Client: My target is a DUF1638 domain-containing protein from a Chloroflexota bacterium: MTKTALISCGALGREVIAIKDKYEWDVEVLAVPVLLHNRPDRIPAAVQKRIREIREQYDRVIVVYGDCGTGGYLDQMLSDEGAERVAGPHCYEMYADGAFDQLMEEAHGTYFLTDYLTGSFNNLVIKGMGLDKFPELHDVFFKNYTRVVYLAQRDDQELLEQAQQAAKKLDLPLEVRRTGYDALENRLVTLMTDGPKNCV

My starting design is a 75-residue minibinder: QSKREQEMELFLKYAILLLRRLGLNPEYVEENPEEILTNEKLLIEIVEFLEEKVKKMDKYIDSNYNSFDDDFDFQ

Predicted complex (target, then binder):
Amino acid sequence: MTKTALISCGALGREVIAIKDKYEWDVEVLAVPVLLHNRPDRIPAAVQKRIREIREQYDRVIVVYGDCGTGGYLDQMLSDEGAERVAGPHCYEMYADGAFDQLMEEAHGTYFLTDYLTGSFNNLVIKGMGLDKFPELHDVFFKNYTRVVYLAQRDDQELLEQAQQAAKKLDLPLEVRRTGYDALENRLVTLMTDGPKNCV
Amino acid sequence: QSKREQEMELFLKYAILLLRRLGLNPEYVEENPEEILTNEKLLIEIVEFLEEKVKKMDKYIDSNYNSFDDDFDFQ
Repeated sequence: MTKTALISCGALGREVIAIKDKYEWDVEVLAVPVLLHNRPDRIPAAVQKRIREIREQYDRVIVVYGDCGTGGYLDQMLSDEGAERVAGPHCYEMYADGAFDQLMEEAHGTYFLTDYLTGSFNNLVIKGMGLDKFPELHDVFFKNYTRVVYLAQRDDQELLEQAQQAAKKLDLPLEVRRTGYDALENRLVTLMTDGPKNCV
Repeated sequence: QSKREQEMELFLKYAILLLRRLGLNPEYVEENPEEILTNEKLLIEIVEFLEEKVKKMDKYIDSNYNSFDDDFDFQ
């Protein structure tokens, strides 16, 4: 019996669980901390630790996480551990559905939101960056930004209103790109359909 | 150049490092150092705040915490 675990960035977790449930895959979905994304130097070791904690319970481990600035060290560690990764340079690329390169060319001065980041904006940005305690940090963090782009996975009016409020707090115009998560879904389906293989 | 000026430049470099460790873009600070250095007390307080946030983030990352639970608090 092949027992599969998906180790996901917490910011992708809702979508990964929805995809697993849609296809009725018999897999376990496990998380790594969302804030790990902010420490690219720590990503390979933290994911390795998670793999080693669960290795004896699972025959196949798939990591749903972008390279996220590790410079390829994440993939080197995964190869050494015999684990696979959903291919992609960044977690937001997994949402952008082929528009990622265009958004990155347009992206000088762009602050991205996703469904997760929008719903967590007060905790992760206002409190997390200290904007409530040190209003002077607003210009330090955001003066070179020209827009907020909300990459919307769901058609959710409350999230749209929260994204509008977030952009207003940042004093930046808002653009919405309804991306869904089909790109992530297609990549996961491909991995699950083709069975274990080396991934980069 | 005074010893105080040298110390404040070190605090600015350290603030830039801490911003990167929090996943923030330090470009404005890197391009406008004199604007940041004009309020030395505020710079020191910001560095101390950012250092505490990095420590809390690192402690959170080192735990076996399940990140699907979003109850982490930067307080």

What is the site like?

Consultant: It is mostly helical. The target offers hydrophobic side chains such as Leu35, Leu124, Phe134 and Phe141, alongside the positively charged Arg39, Arg42 and Lys127. All structures and outcomes here are computed predictions, not laboratory measurements.

Client: How does the binder fare with R21L, F49L and I61L?

Consultant: That variant underperforms the start in silico. Neither has a reliable placement on the target, so contacts cannot say why. The start remains the parent, the best design so far.

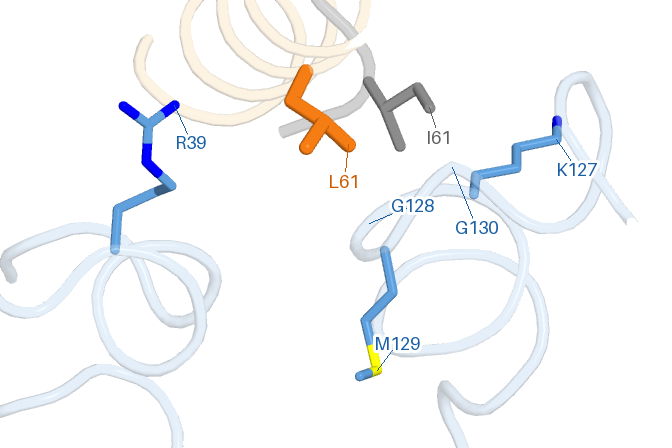
I61L near target Arg39 and Lys127 to Gly130, with the old side chain gray, the new one orange and target residues blue. Here and below, any dashes link polar atoms that lie close in one sampled model; the text goes by what most predictions agree on, which may be fewer bonds.

Client: What about L19V, F49S and I61K?

Consultant: It also underperforms. These substitutions remove hydrophobic bulk from helices 1 and 3, but again there is no dependable pose to interpret.

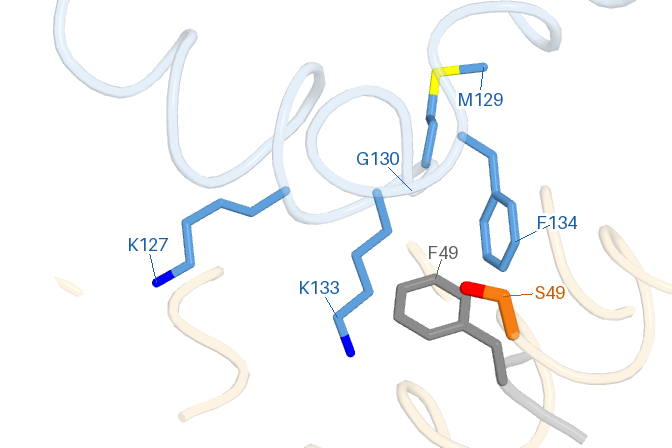
F49S near target Met129, Lys133 and Phe134.

Client: And Y28A, Y65H and N66G?

Consultant: This variant far outperforms the start in silico and becomes the parent. A credible pose emerges, with Ala28 in binder helix 2 against target Phe141 and Asn144. In the binder's tail, His65 meets target Arg50 and hydrogen-bonds to Glu53, while binder Gly66 grazes target Ala31 to Pro33. Alanine may fit where tyrosine is too bulky, but no substitution is isolated.

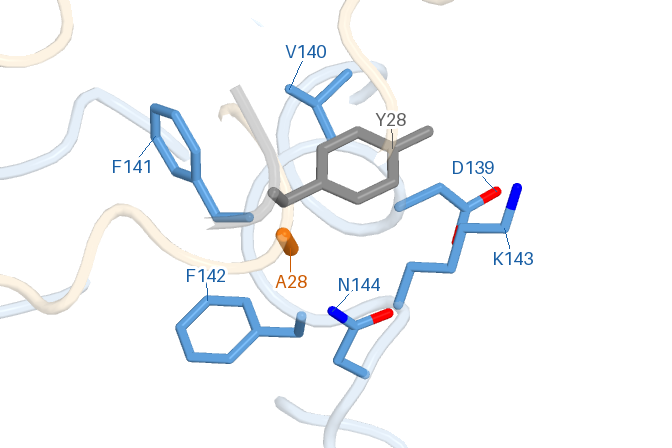
Y28A beside target Asp139 to Asn144.

Client: What do E31Y and L42F do?

Consultant: Together they underperform the parent. Binder position 31 trades a hydrogen bond to target Asn144 for packing on Phe141, which binder Ala28 and Val29 no longer touch. Binder Phe42 keeps leucine's partners, target Phe134 and Glu136. The tyrosine may be displacing its helix 2 neighbors.

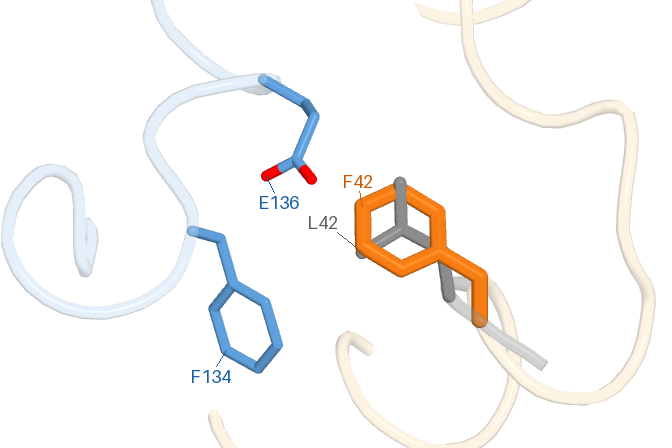
L42F beside target Phe134 and Glu136.

Client: How about L42G, I61V and D62E?

Consultant: The variant underperforms by a wide margin and has no reliable pose. In the parent's helix 3, Leu42 covers target Phe134, Ile61 rests on target Leu35 and Leu36, and Asp62 forms a salt bridge with target Arg42. Smaller side chains probably thin that packing, and glycine can loosen a helix.

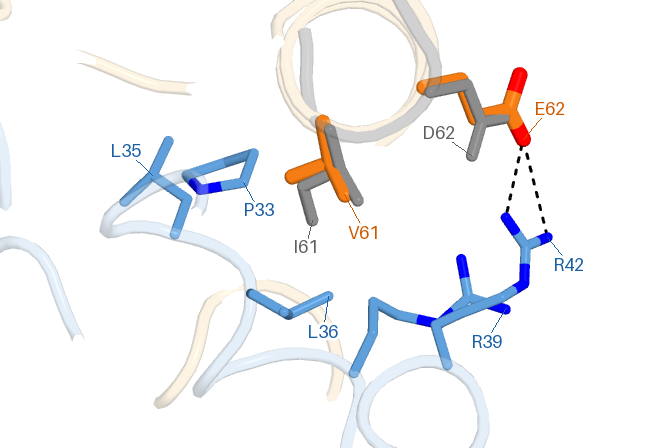
I61V and D62E near target Leu35, Leu36 and Arg42.

Client: And A28D, F49L and D62E?

Consultant: That set underperforms heavily, leaving the placement uncertain. Binder Asp28 would put a charge against target Phe141, and binder position 49 loses the ring that lies across target Met129, Gly130, Lys133 and Phe134. Either could hurt, as could lengthening the acid paired with target Arg42.

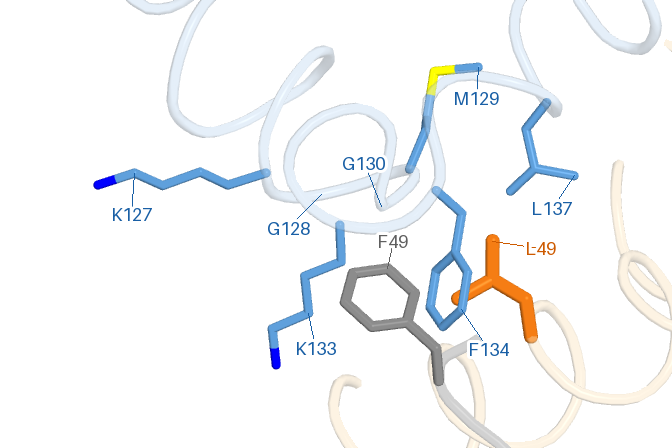
F49L near target Met129, Gly130, Lys133 and Phe134.

Client: What happens with E35D and F74H?

Consultant: They greatly underperform the parent. Binder Asp35 keeps the salt bridge to target Lys143 but loses the packing there. In the parent's tail, Phe74 lies against target Asn123, Leu124, Lys127 and Gly128, whereas histidine finds no lasting contact. That patch seems to prefer a nonpolar ring.

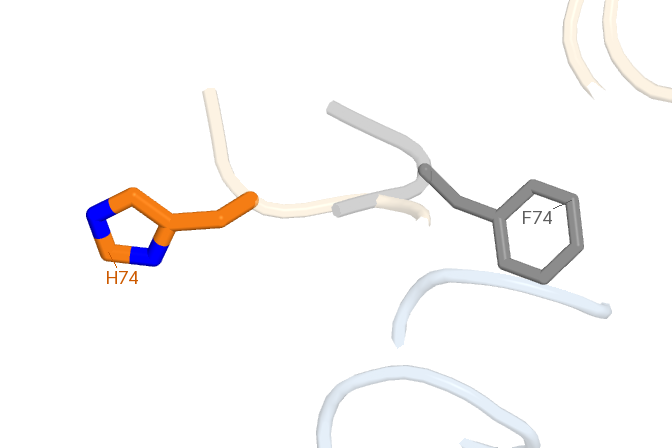
F74H, with no target residue close enough to be drawn.

Client: What about A28F, L50H and I61Y?

Consultant: This variant underperforms severely, with no trustworthy pose. Large rings may crowd binder position 28 against target Phe141, and position 61 against target Leu35 and Leu36. Binder Leu50 only skims target Gly128, so histidine there might act through the binder's own fold.

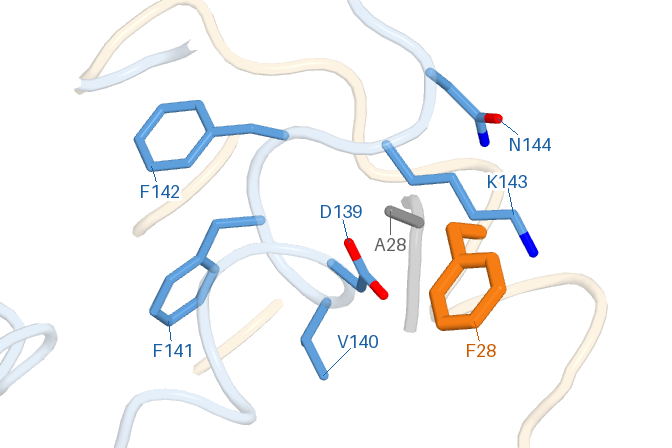
A28F beside target Phe141 and Asn144.

Client: And E31D, I46V and D58E?

Consultant: They underperform sharply, and the pose becomes doubtful. The parent's Glu31 hydrogen-bonds to target Asn144, its Ile46 touches target Leu137, and its Asp58 pairs with target Arg39 and Arg42. Each substitution keeps the chemistry but changes the length, suggesting that reach matters somewhere among them.

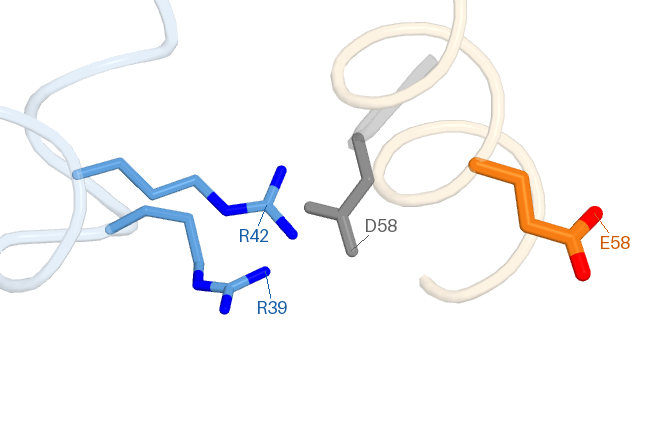
D58E beside target Arg39 and Arg42.

Client: How do F72W and D73P fare?

Consultant: The pair underperforms in silico. Binder Trp72 extends its packing from target Leu35 to Asn123 and Leu124, but loses a backbone hydrogen bond to Asn123. Binder Pro73 touches target Leu35 in place of aspartate's salt bridge with Lys127. The added packing apparently does not repay the lost polar contacts.

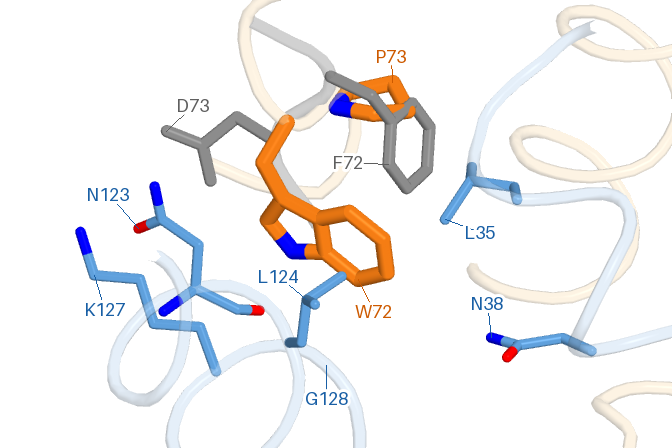
F72W and D73P near target Leu35, Asn123, Leu124 and Lys127.

Client: What about V29I and I61M?

Consultant: This one underperforms by a large margin, without a dependable pose. The parent's Val29 sits on target Val140 and Phe141, and its Ile61 on target Leu35 and Leu36. Both replacements remain hydrophobic, so shape is the likelier problem.

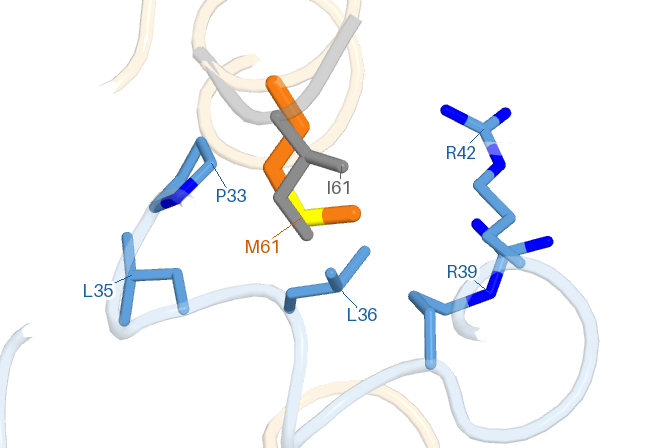
I61M near target Pro33, Leu35 and Leu36.

Client: And L22R with F68H?

Consultant: It strongly underperforms, and its placement is unresolved. The parent's Leu22 makes a backbone hydrogen bond to target Asn38, while its tail residue Phe68 nestles among target Ser8, Gly10, Gly13, Ile17 and Val29 to Ala31. Histidine probably suits that largely nonpolar surface poorly, though the arginine could contribute.

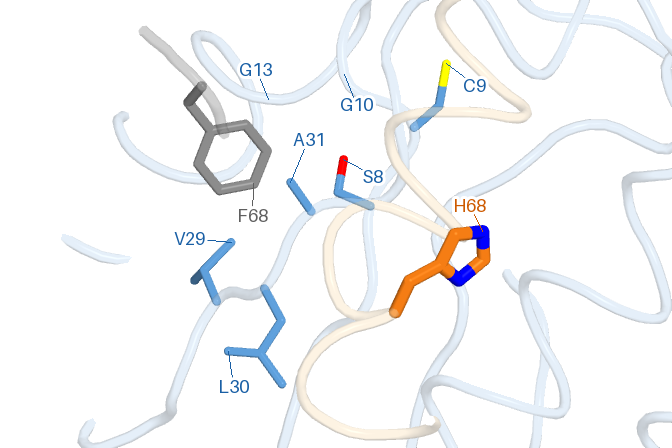
F68H near target Gly10, Gly13 and Val29 to Ala31.

Client: What do L17I, L22V and Q75N give?

Consultant: A variant that outperforms the parent and replaces it. In binder helix 1, position 17 has no steady contact before or after, and Val22 exchanges the hydrogen bond to target Asn38 for glancing contact with Asn38, Leu124, Gly128 and Met129. Binder Asn75 touches target Lys127 more lightly than glutamine does. These contacts do not explain the gain.

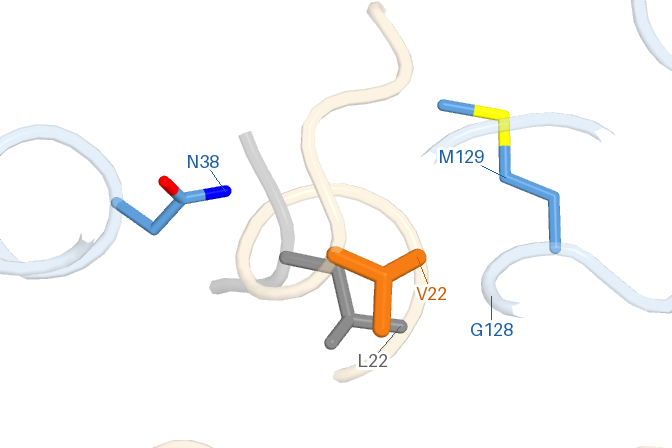
L22V near target Asn38, Gly128 and Met129.

Client: How about M57S and F68H?

Consultant: They greatly underperform the new parent, with no reliable pose. Serine is probably too short to reproduce binder Met57's packing on target Leu35 and Asn38. Both variants carrying F68H fare poorly, which casts suspicion on it, although it never appears alone.

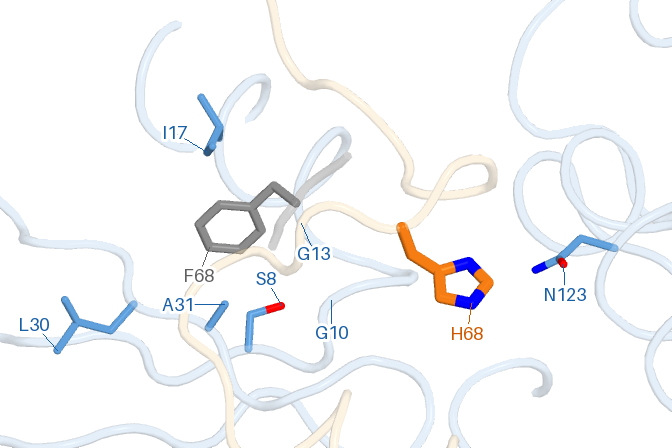
F68H near target Gly10, Gly13, Ile17 and Ala31.

Client: And R21L with D70Y?

Consultant: This variant outperforms in silico and is carried forward. Binder Arg21 sits near target Arg39, a like charge, whereas Leu21 rests on target Leu35. Binder Asp70 has no stable partner, but Tyr70 lies against target Gly10, Arg14 and Tyr116, hydrogen-bonding to the backbone of Gly10 and Arg14. The pose shifts, bringing binder Phe11 onto target Leu137, Val140 and Phe141. Less repulsion and new packing may both help.

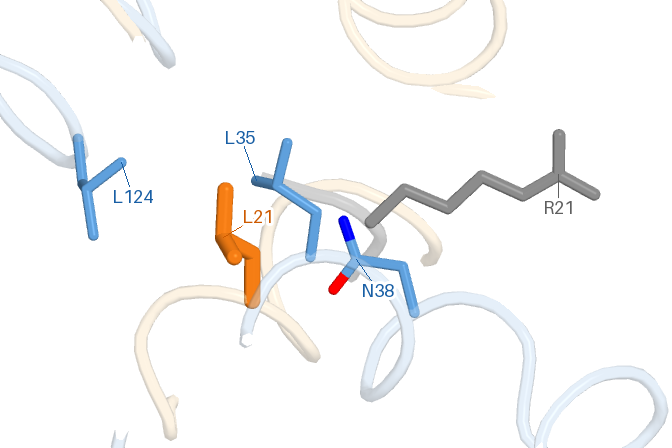
R21L near target Leu35, Asn38 and Leu124.

Client: What about P33G and I61L?

Consultant: The pair outperforms the parent and is kept. Binder position 33 only brushes target Val140 either way, while binder Leu61 adds target Pro33 to Leu35 and Leu36. Binder Arg20 also gains a hydrogen bond to the backbone of target Asn38. Leucine may fit better, or glycine may let helix 2 adjust. R21L and I61L also occur in the first, underperforming variant, so context seems to matter.

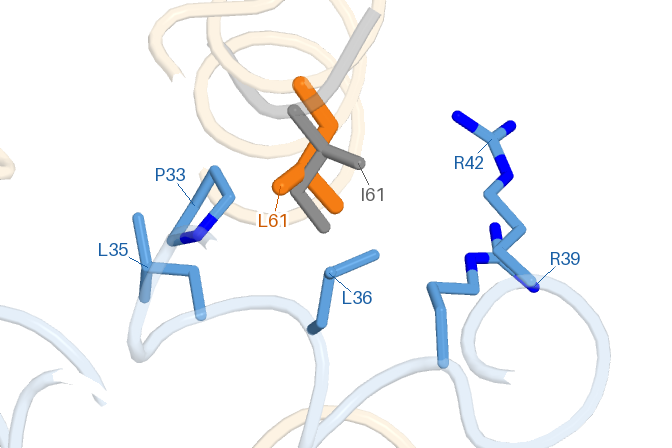
I61L near target Pro33, Leu35 and Leu36.

Client: Which design is best overall?

Consultant: That last variant, which far outperforms the start in silico and has a confidently predicted interface. It carries L17I, R21L, L22V, Y28A, P33G, I61L, Y65H, N66G, D70Y and Q75N.

Its sequence is: QSKREQEMELFLKYAIILLRLVGLNPEAVEENGEEILTNEKLLIEIVEFLEEKVKKMDKYLDSNHGSFDYDFDFN

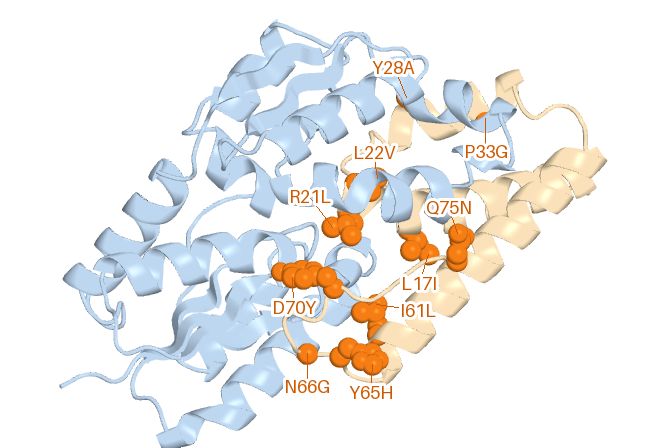
The final complex, with the target pale blue, the binder pale orange and side chains that differ from the start as orange spheres.

Client: So what does this target want from a binder?

Consultant: The predictions favor closely fitted hydrophobic side chains: binder Leu21, Met57 and Leu61 around target Leu35, binder Leu42, Ile46 and Phe49 around target Phe134, and compact binder Ala28 and Val29 by target Asn144 and Phe141. In the tail, they favor aromatic Phe68 and Tyr70 over target Gly10, and Phe74 against target Leu124. Acids at binder positions 35, 58, 62 and 73 pair with target Lys143, Arg39, Arg42 and Lys127, respectively.

The substitutions come in groups, so advice on single positions is inference. With that caution, the predictions disfavor bulk or charge at binder position 28, histidine at 68 or 74, positive charge beside target Arg39, and removing or resizing the salt-bridging acids.